The binder covered a mostly helical patch on a BRCT domain-containing protein from an unclassified Demequina, where leucine and methionine side chains lay among charged and small polar residues. All structures and binding outcomes here were computed, and none was tested by experiment.

The target sequence, possibly a single domain of the protein: APVDDVAGADEYLDLLDRVLLDRKISVPERRALDGMATTLGLGAADVARLNRHYMLGVVDATCADDQLTHEERALVIQLAGLLDLADLEVEGLLAAAQARVATVVEGVELKPGDLVVFTGFPEARKAQLREVAEARGLVVWPAVKRGVAAVIAQDPGSGSGKARKAREYGIPVVGDGLLAG

The starting design, a 67-residue minibinder: NSSEEESEEFRSIFELLMRKLREAVESGDKEKVRDVIEVIYIVPYIWPNTSSYEEFYNFLEDLLKSQ

Structure prediction before any mutation:
């Protein structure tokens, strides 16, 4: 995925995610996004690809283990409109997400050197899980990024920010039972 | 938790922008420097836990006006 490998793409997507929390883009927020894109050397085509990538992640997270509800579909359409995606692009994203629901990712094997991210755990539990992971040779990473092998969540079905971002990048989101075995 | 995740995301963005600012300064392109500073000025308003950044950006804004 060439656009996803652009330096600063993760930071642009993080900014975009923050801007869209209230499902609106204010004038200052638009200037921040445009300014960030300019600062990173992103052209209009690059931004369009990142916006599409963001929307794919939203759709995937929204229907991770179930079909889209009416309300969820309306949200996707609203966000896509804010990002100037064409109706056919939105239809394509929705269709692709439904196809992926039918293809469930099972069984994640972690090997020494793999990066893992924890989300949704109390601090004490996170410390315990870090010790277990490091004893198995895993590298605990503080943020979701490309190259992370798995996000380990207290509730893999939750809407946590890291779990949502993991789904955007196609990173498996699994429970801590993976470390118990 | 989400508060800790938001802090790391903001730090990553801020560090990136500061790196870009340094590059712009080294290039001697005053317009690019101003463009990057405008982004740095706006971003903290998007992160509600960055009220201390407003004081910092007031300082930077005053510095720019003194040019």
């Amino acid at each position: 995925a060439p656009v996803d490998d652009v330096a600063g793409a993760d930071e642009y997507l993080d900014l975009l995610d923050r801007v869209l929390l209230d499902r609106k883009i204010s004038v200052p927020e638009r200037r921040a996004l445009d300014g960030m894109a300019t600062t990173l050397g992103l052209g209009a085509a690059d931004v369009a690809r990142l916006n599409r990538h963001y929307m794919l992640g939203v759709v995937d997270a929204t229907c991770a283990d179930d079909q889209l509800t009416h309300e969820e579909r309306a949200l996707v359409i609203q966000l896509a409109g804010l990002l100037d995606l064409a109706d056919l692009e939105v239809e394509g994203l929705l269709a692709a997400a439904q196809a992926r629901v039918a293809t469930v990712v099972e069984g994640v094997e972690l090997k020494p050197g793999d990066l893992v991210v924890f989300t949704g755990f109390p601090e004490a539990r996170k410390a315990q899980l870090r010790e277990v992971a490091e004893a198995r040779g895993l590298v605990v990473w503080p943020a979701v990024k490309r190259g992370v092998a798995a996000v380990i969540a207290q509730d893999p079905g939750s809407g946590s920010g890291k779990a949502r971002k993991a789904r955007e990048y196609g990173i498996p989101v699994v429970g801590d039972g993976l470390l118990a075995g | 938790n989400s508060s800790e995740e938001e802090s790391e995301e903001f730090r990553s963005i801020f560090e990136l922008l500061m790196r870009k600012l340094r590059e712009a300064v080294e290039s001697g392109d005053k317009e690019k420097v101003r463009d990057v500073i405008e982004v740095i000025y706006i971003v903290p308003y998007i992160w509600p836990n960055t009220s201390s950044y407003e004081e910092f950006y007031n300082f930077l804004e005053d510095l720019l006006k003194s040019q």

Two binder helices met this patch. On the first, Ile13 and Leu16 lay against the target's Glu11 and nearby nonpolar residues. On the second, Val39, Ile42 and Ile46 spanned the surface from target Gly35 to target Arg18. Each variant was made from the best design so far, called the template.

The first variant had alanine in place of Leu16 and leucine in place of Val36, and was predicted to diminish binding greatly. Leu16 had rested on target Glu11 and Leu40, while Val36, on the second helix, only grazed target Thr39. The variant could not be placed reliably on the target. Lost nonpolar contact at position 16 and crowding at position 36 were both plausible causes.

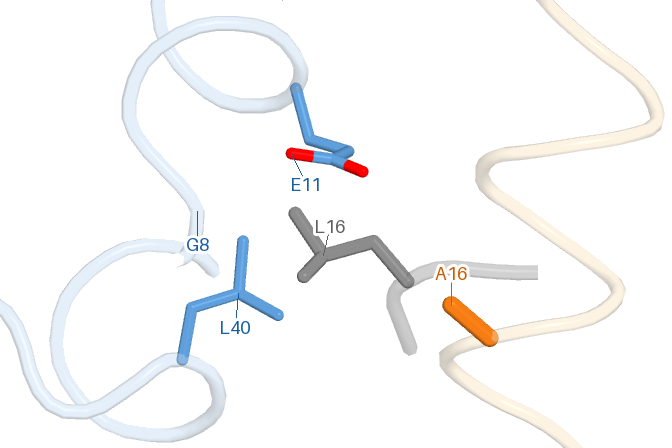
Alanine (orange) in place of Leu16 (gray), with target Gly8, Glu11 and Leu40 in blue. Throughout, dashed lines are the polar contacts of just the one model drawn; the text goes by what most predictions agree on, which may be fewer bonds.

Arginine in place of Glu31 left predicted binding essentially unchanged. Neither side chain held a lasting contact with the target from this second-helix position, which probably explained why reversing the charge mattered so little. The starting design remained the template.

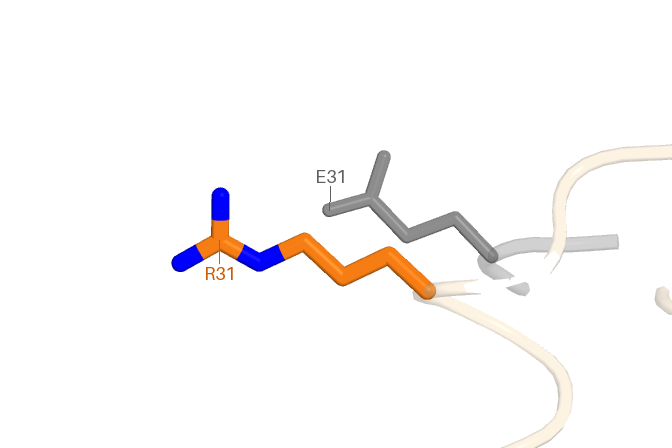
Arginine in place of Glu31, with no target residue near enough to be drawn.

Together, leucine in place of Ser2, arginine in place of Ser12 and alanine in place of Asp35 were predicted to boost binding. Position 2, in a loop, had no steady contact before or after. On the first helix, Ser12's hydrogen bond to target Glu11 gave way to a salt bridge from Arg12 to target Asp14, a natural pairing on this acidic stretch. On the second, Ala35 settled against target Gly35 and Thr38, where aspartate had found no hold.

The binder also shifted: its Glu38 reached target Arg31, its Ile42 traded that arginine for target Glu29, and its Ile13 left target Leu15 and Met36. No single edit could be credited, and all three entered the template.

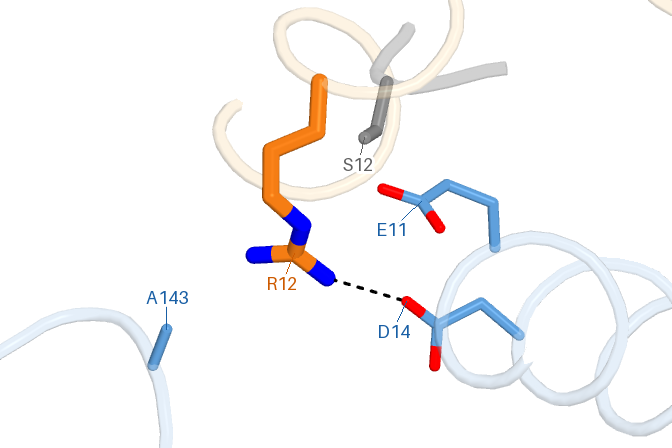
Arginine in place of Ser12, with target Glu11, Asp14 and Ala143.

Methionine in place of Leu2 with phenylalanine in place of Arg12 sharply diminished predicted binding. No dependable bound arrangement emerged, and the template stood. Since Leu2 had not engaged the target, the likelier cause was at position 12, where an uncharged aromatic ring could not keep the salt bridge to target Asp14.

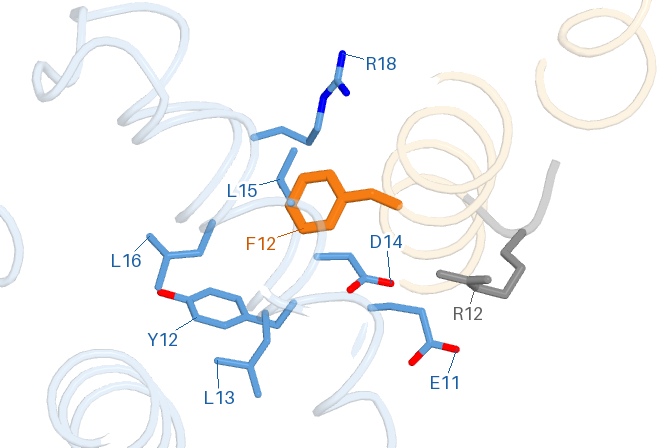
Phenylalanine in place of Arg12, laid onto the template's pose, with target residues including Glu11, Asp14, Leu15 and Arg18.

The next variant combined aspartate in place of Glu4, leucine in place of Glu8 and leucine in place of Val36, and was expected to diminish binding severely. In the template, Glu4 on the first helix formed a salt bridge with target Arg130, Glu8 had no regular partner, and Val36 leaned on target Thr39. The variant's own contacts could not be resolved. A shorter acid might have fallen short of the arginine, but leucine at position 36 had now appeared in two large losses, making it a suspect as well.

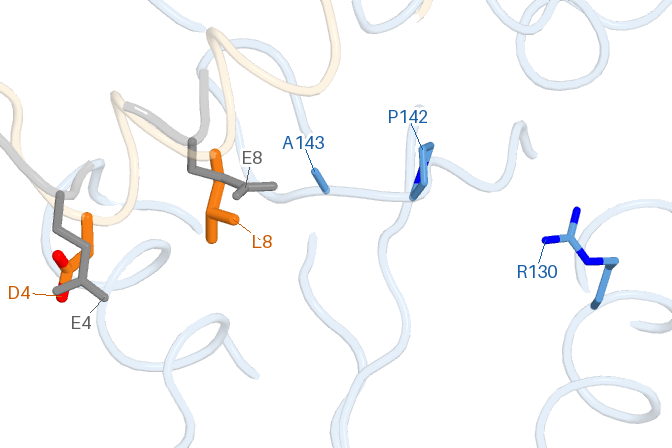
Aspartate in place of Glu4 and leucine in place of Glu8, with target Arg130, Pro142 and Ala143.

With methionine in place of Glu5 and glutamine in place of Glu9, predicted binding was greatly diminished. Glu5 had only brushed target Lys126, whereas Glu9 had formed a salt bridge with target Arg18. The pair removed two negative charges from the first helix, and without a trustworthy model of the complex their effects could not be told apart.

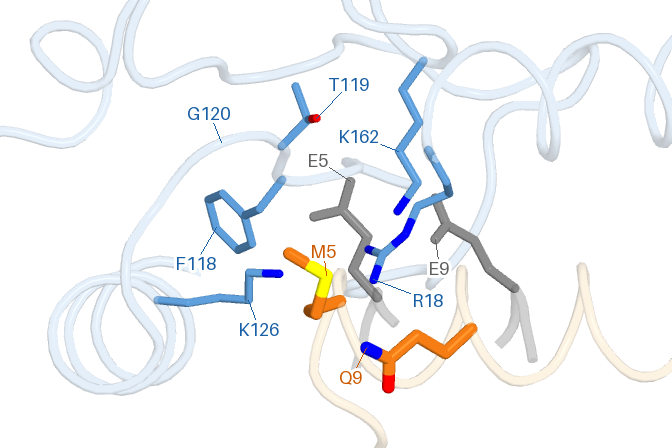
Methionine in place of Glu5 and glutamine in place of Glu9, laid onto the template's pose, with target residues including Arg18, Thr119, Lys126 and Lys162.

Glutamine in place of Glu9, on its own, was predicted to boost binding and joined the template. Gln9 gave up the salt bridge but still touched target Arg18, and now lay against target Asp14 and hydrogen-bonded to it. Binder Leu17 also gained contact with target Met36. A neutral amide probably suited this spot because it could donate a hydrogen bond to an aspartate that glutamate would repel. The preceding loss therefore pointed to methionine at position 5, alone or in combination.

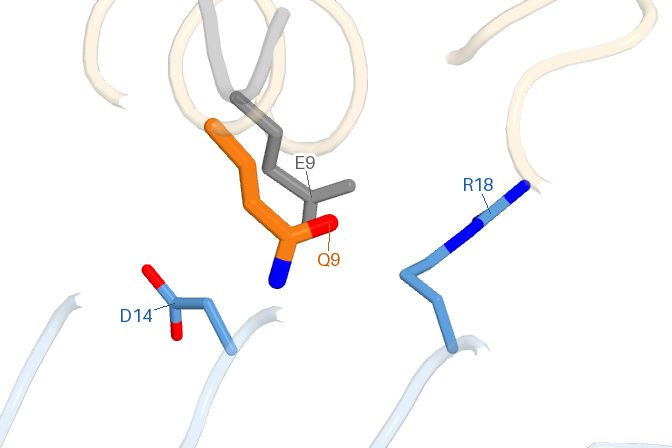
Glutamine in place of Glu9, with target Asp14 and Arg18.

Phenylalanine in place of Tyr41 and leucine in place of Ile42 were predicted to diminish binding. On the second helix, neither ring at position 41 engaged the target, while Leu42 kept target Pro28 and Ala32 and exchanged Glu29 for Arg31. Binder Ile13 and Ile46 gained nonpolar contacts, but Ala35 and Glu38 lost their hold. The altered branching may have changed how the helix sat, though the edits were not separated. Neither was kept.

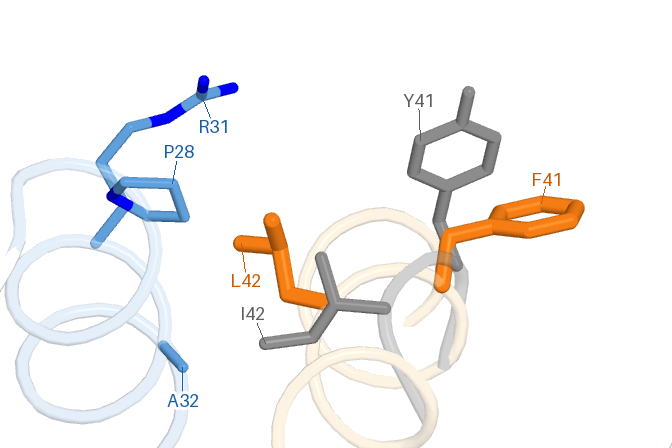
Leucine in place of Ile42 and phenylalanine in place of Tyr41, with the template laid onto the new pose beside target Pro28, Arg31 and Ala32.

Alanine in place of Val39 diminished modelled binding. From the second helix, valine had covered target Ala32, Gly35 and Met36; alanine reached only Met36. Binder Ala35 also lost target Gly35, and a new backbone hydrogen bond between binder Val36 and target Thr39 evidently did not compensate. Alanine and glycine leave a low spot on a helix surface, which valine probably filled better.

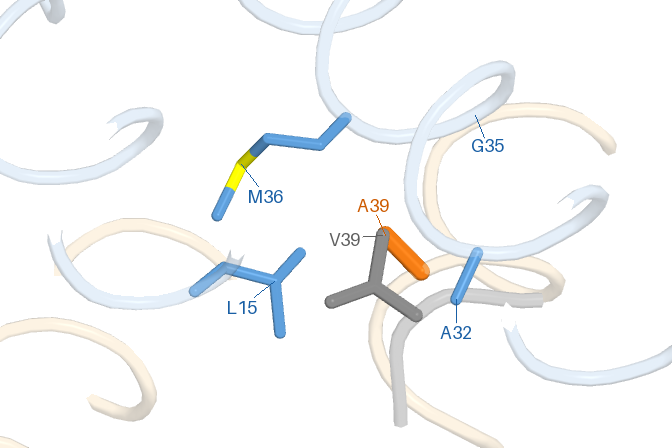
Alanine in place of Val39, with target Leu15, Ala32, Gly35 and Met36.

A variant with valine in place of Ile37 was predicted to diminish binding greatly, and yielded no reliable complex. Ile37, on the second helix, had no persistent target contact, so the contacts did not explain the result. The missing methyl group may have supported the binder's own fold.

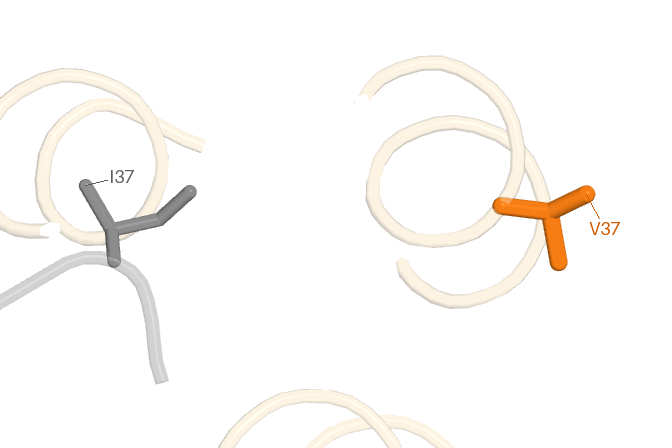
Valine in place of Ile37, laid onto the template's pose, with no target residue close enough to show.

Glycine in place of Leu21 and glutamine in place of Ile42 boosted predicted binding, and both were carried into the template. Position 21, on the first helix, lacked a steady contact either way. Gln42 lay against target Pro28, Arg31 and Ala32, leaving Glu29. Elsewhere, binder Gln9 gained a hydrogen bond to the backbone of target Asp14, Ile13 regained target Leu15, and Tyr45 met target Pro28.

Leucine at position 42 had touched the same residues in a variant that fared worse, so those contacts alone were no explanation. Glutamine's polar tip may have suited the charged surroundings, but binder Gly21 could also have contributed.

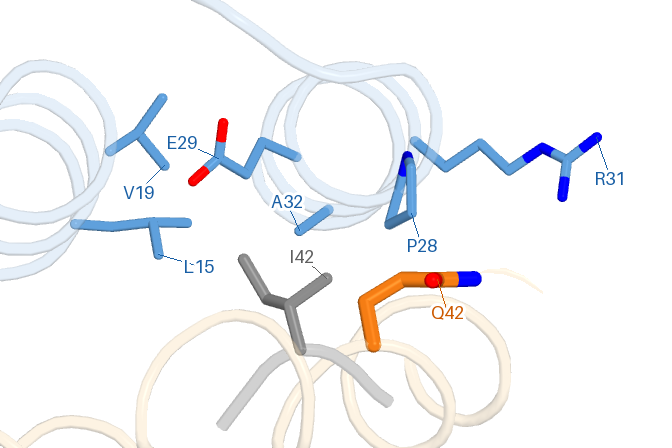
Glutamine in place of Ile42, with target residues including Pro28, Glu29, Arg31 and Ala32.

Methionine in place of Leu16, alanine in place of Lys32 and glycine in place of Ala35 made no appreciable difference to predicted binding. Met16 kept target Glu11 and Leu40 and added Met36, while position 32 on the second helix still only skimmed target Thr38 and Thr39. The binder's new glycine exchanged alanine's packing for a backbone hydrogen bond with target Thr39, and binder Val36 gained one too. Gains and losses may have cancelled, and the template was retained.

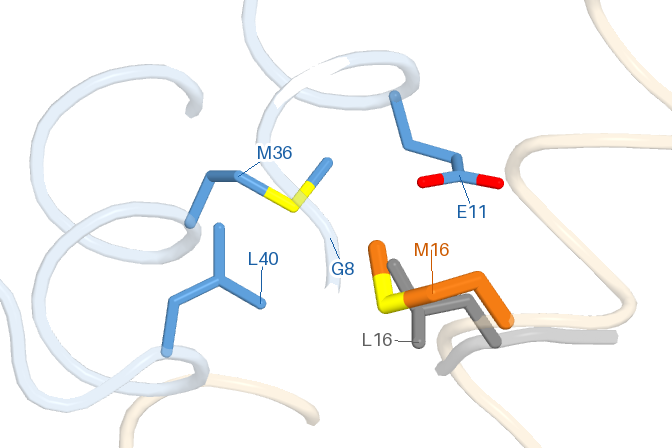
Methionine in place of Leu16, with target Gly8, Glu11, Met36 and Leu40.

Leucine in place of Ile13, leucine in place of Ala35 and tyrosine in place of Trp47 were expected to diminish binding steeply. Ile13 had contacted target Glu11, Asp14 and Leu15, Ala35 had sat against target Gly35 and Thr38, and the loop residue Trp47 had covered target Leu15 and Arg18. No credible placement was found. Changed branching, added bulk or a smaller ring could each have spoiled the fit.

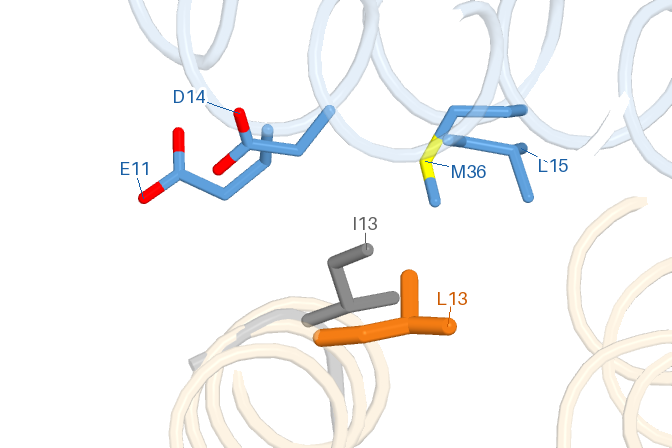
Leucine in place of Ile13, laid onto the template's pose, with target Glu11, Asp14, Leu15 and Met36.

Alanine in place of Val39, tried on the newer template, was again predicted to diminish binding. Valine had touched target Gly35 and Met36, and this time alanine kept only Gly35. The backbone hydrogen bond between binder Val36 and target Thr39 reappeared, yet the repeated loss suggested that valine's bulk mattered more.

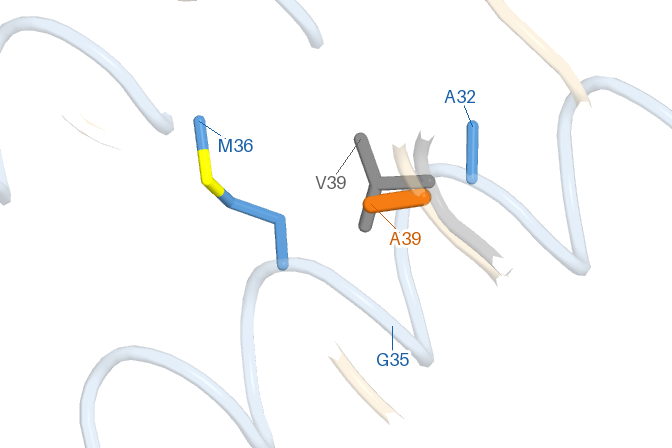
Alanine in place of Val39, with the template laid onto the new pose beside target Ala32, Gly35 and Met36.

Lysine in place of Ala35, alanine in place of Val39 and glutamate in place of Ile46 greatly diminished computed binding, leaving the binder's position uncertain. Ile46 had rested on target Leu15 and Arg18, with a backbone hydrogen bond to the latter. Glutamate might have paired with that arginine, but would also have brought charge against the leucine. With a long lysine at close-fitting position 35 and the already unfavorable Ala39, blame could not be apportioned.

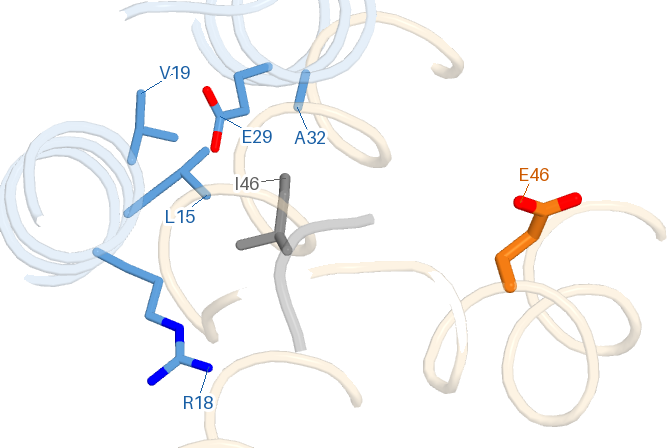
Glutamate in place of Ile46, laid onto the template's pose, with target Leu15, Arg18, Val19, Glu29 and Ala32.

The best design overall was the template carrying Leu2, Gln9, Arg12, Gly21, Ala35 and Gln42. Together these edits were predicted to boost binding greatly over the start, with a confidently modelled interface.

Its sequence: NLSEEESEQFRRIFELLMRKGREAVESGDKEKVRAVIEVIYQVPYIWPNTSSYEEFYNFLEDLLKSQ

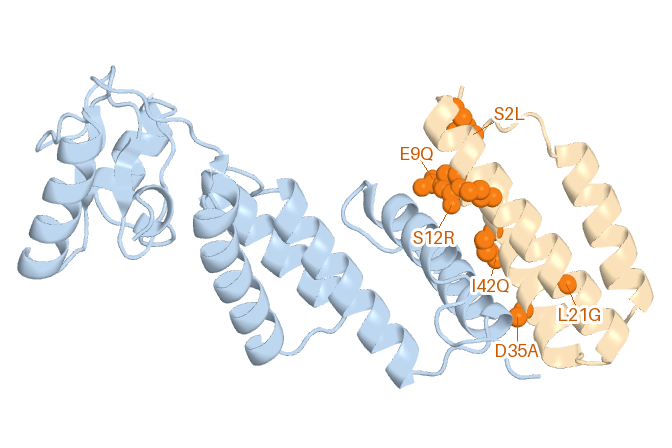
The whole final complex, with the target pale blue, the binder pale orange and the side chains that differ from the start as orange spheres.

The predictions favored a binder with a nonpolar center: Ile13, Ile46 and Trp47 around target Leu15, Leu17 and Val39 on target Met36, and leucine or perhaps methionine at position 16 against target Leu40. Polar side chains bordered it, with Gln9 and Arg12 engaging target Asp14, Glu6 pairing with target Arg18, and Gln42 lying beside target Pro28 and Arg31. A small residue at binder position 35 appeared to suit the approach to target Gly35 and Thr38.

The clearest preferences, drawn from single edits to the binder, were for an amide over an acid at position 9, valine over alanine at 39, and isoleucine over valine at 37, despite its lack of steady target contact. Combined edits argued more tentatively against bulk at 35, leucine at 36, methionine at 5, an aromatic ring at 12 and negative charge at 46.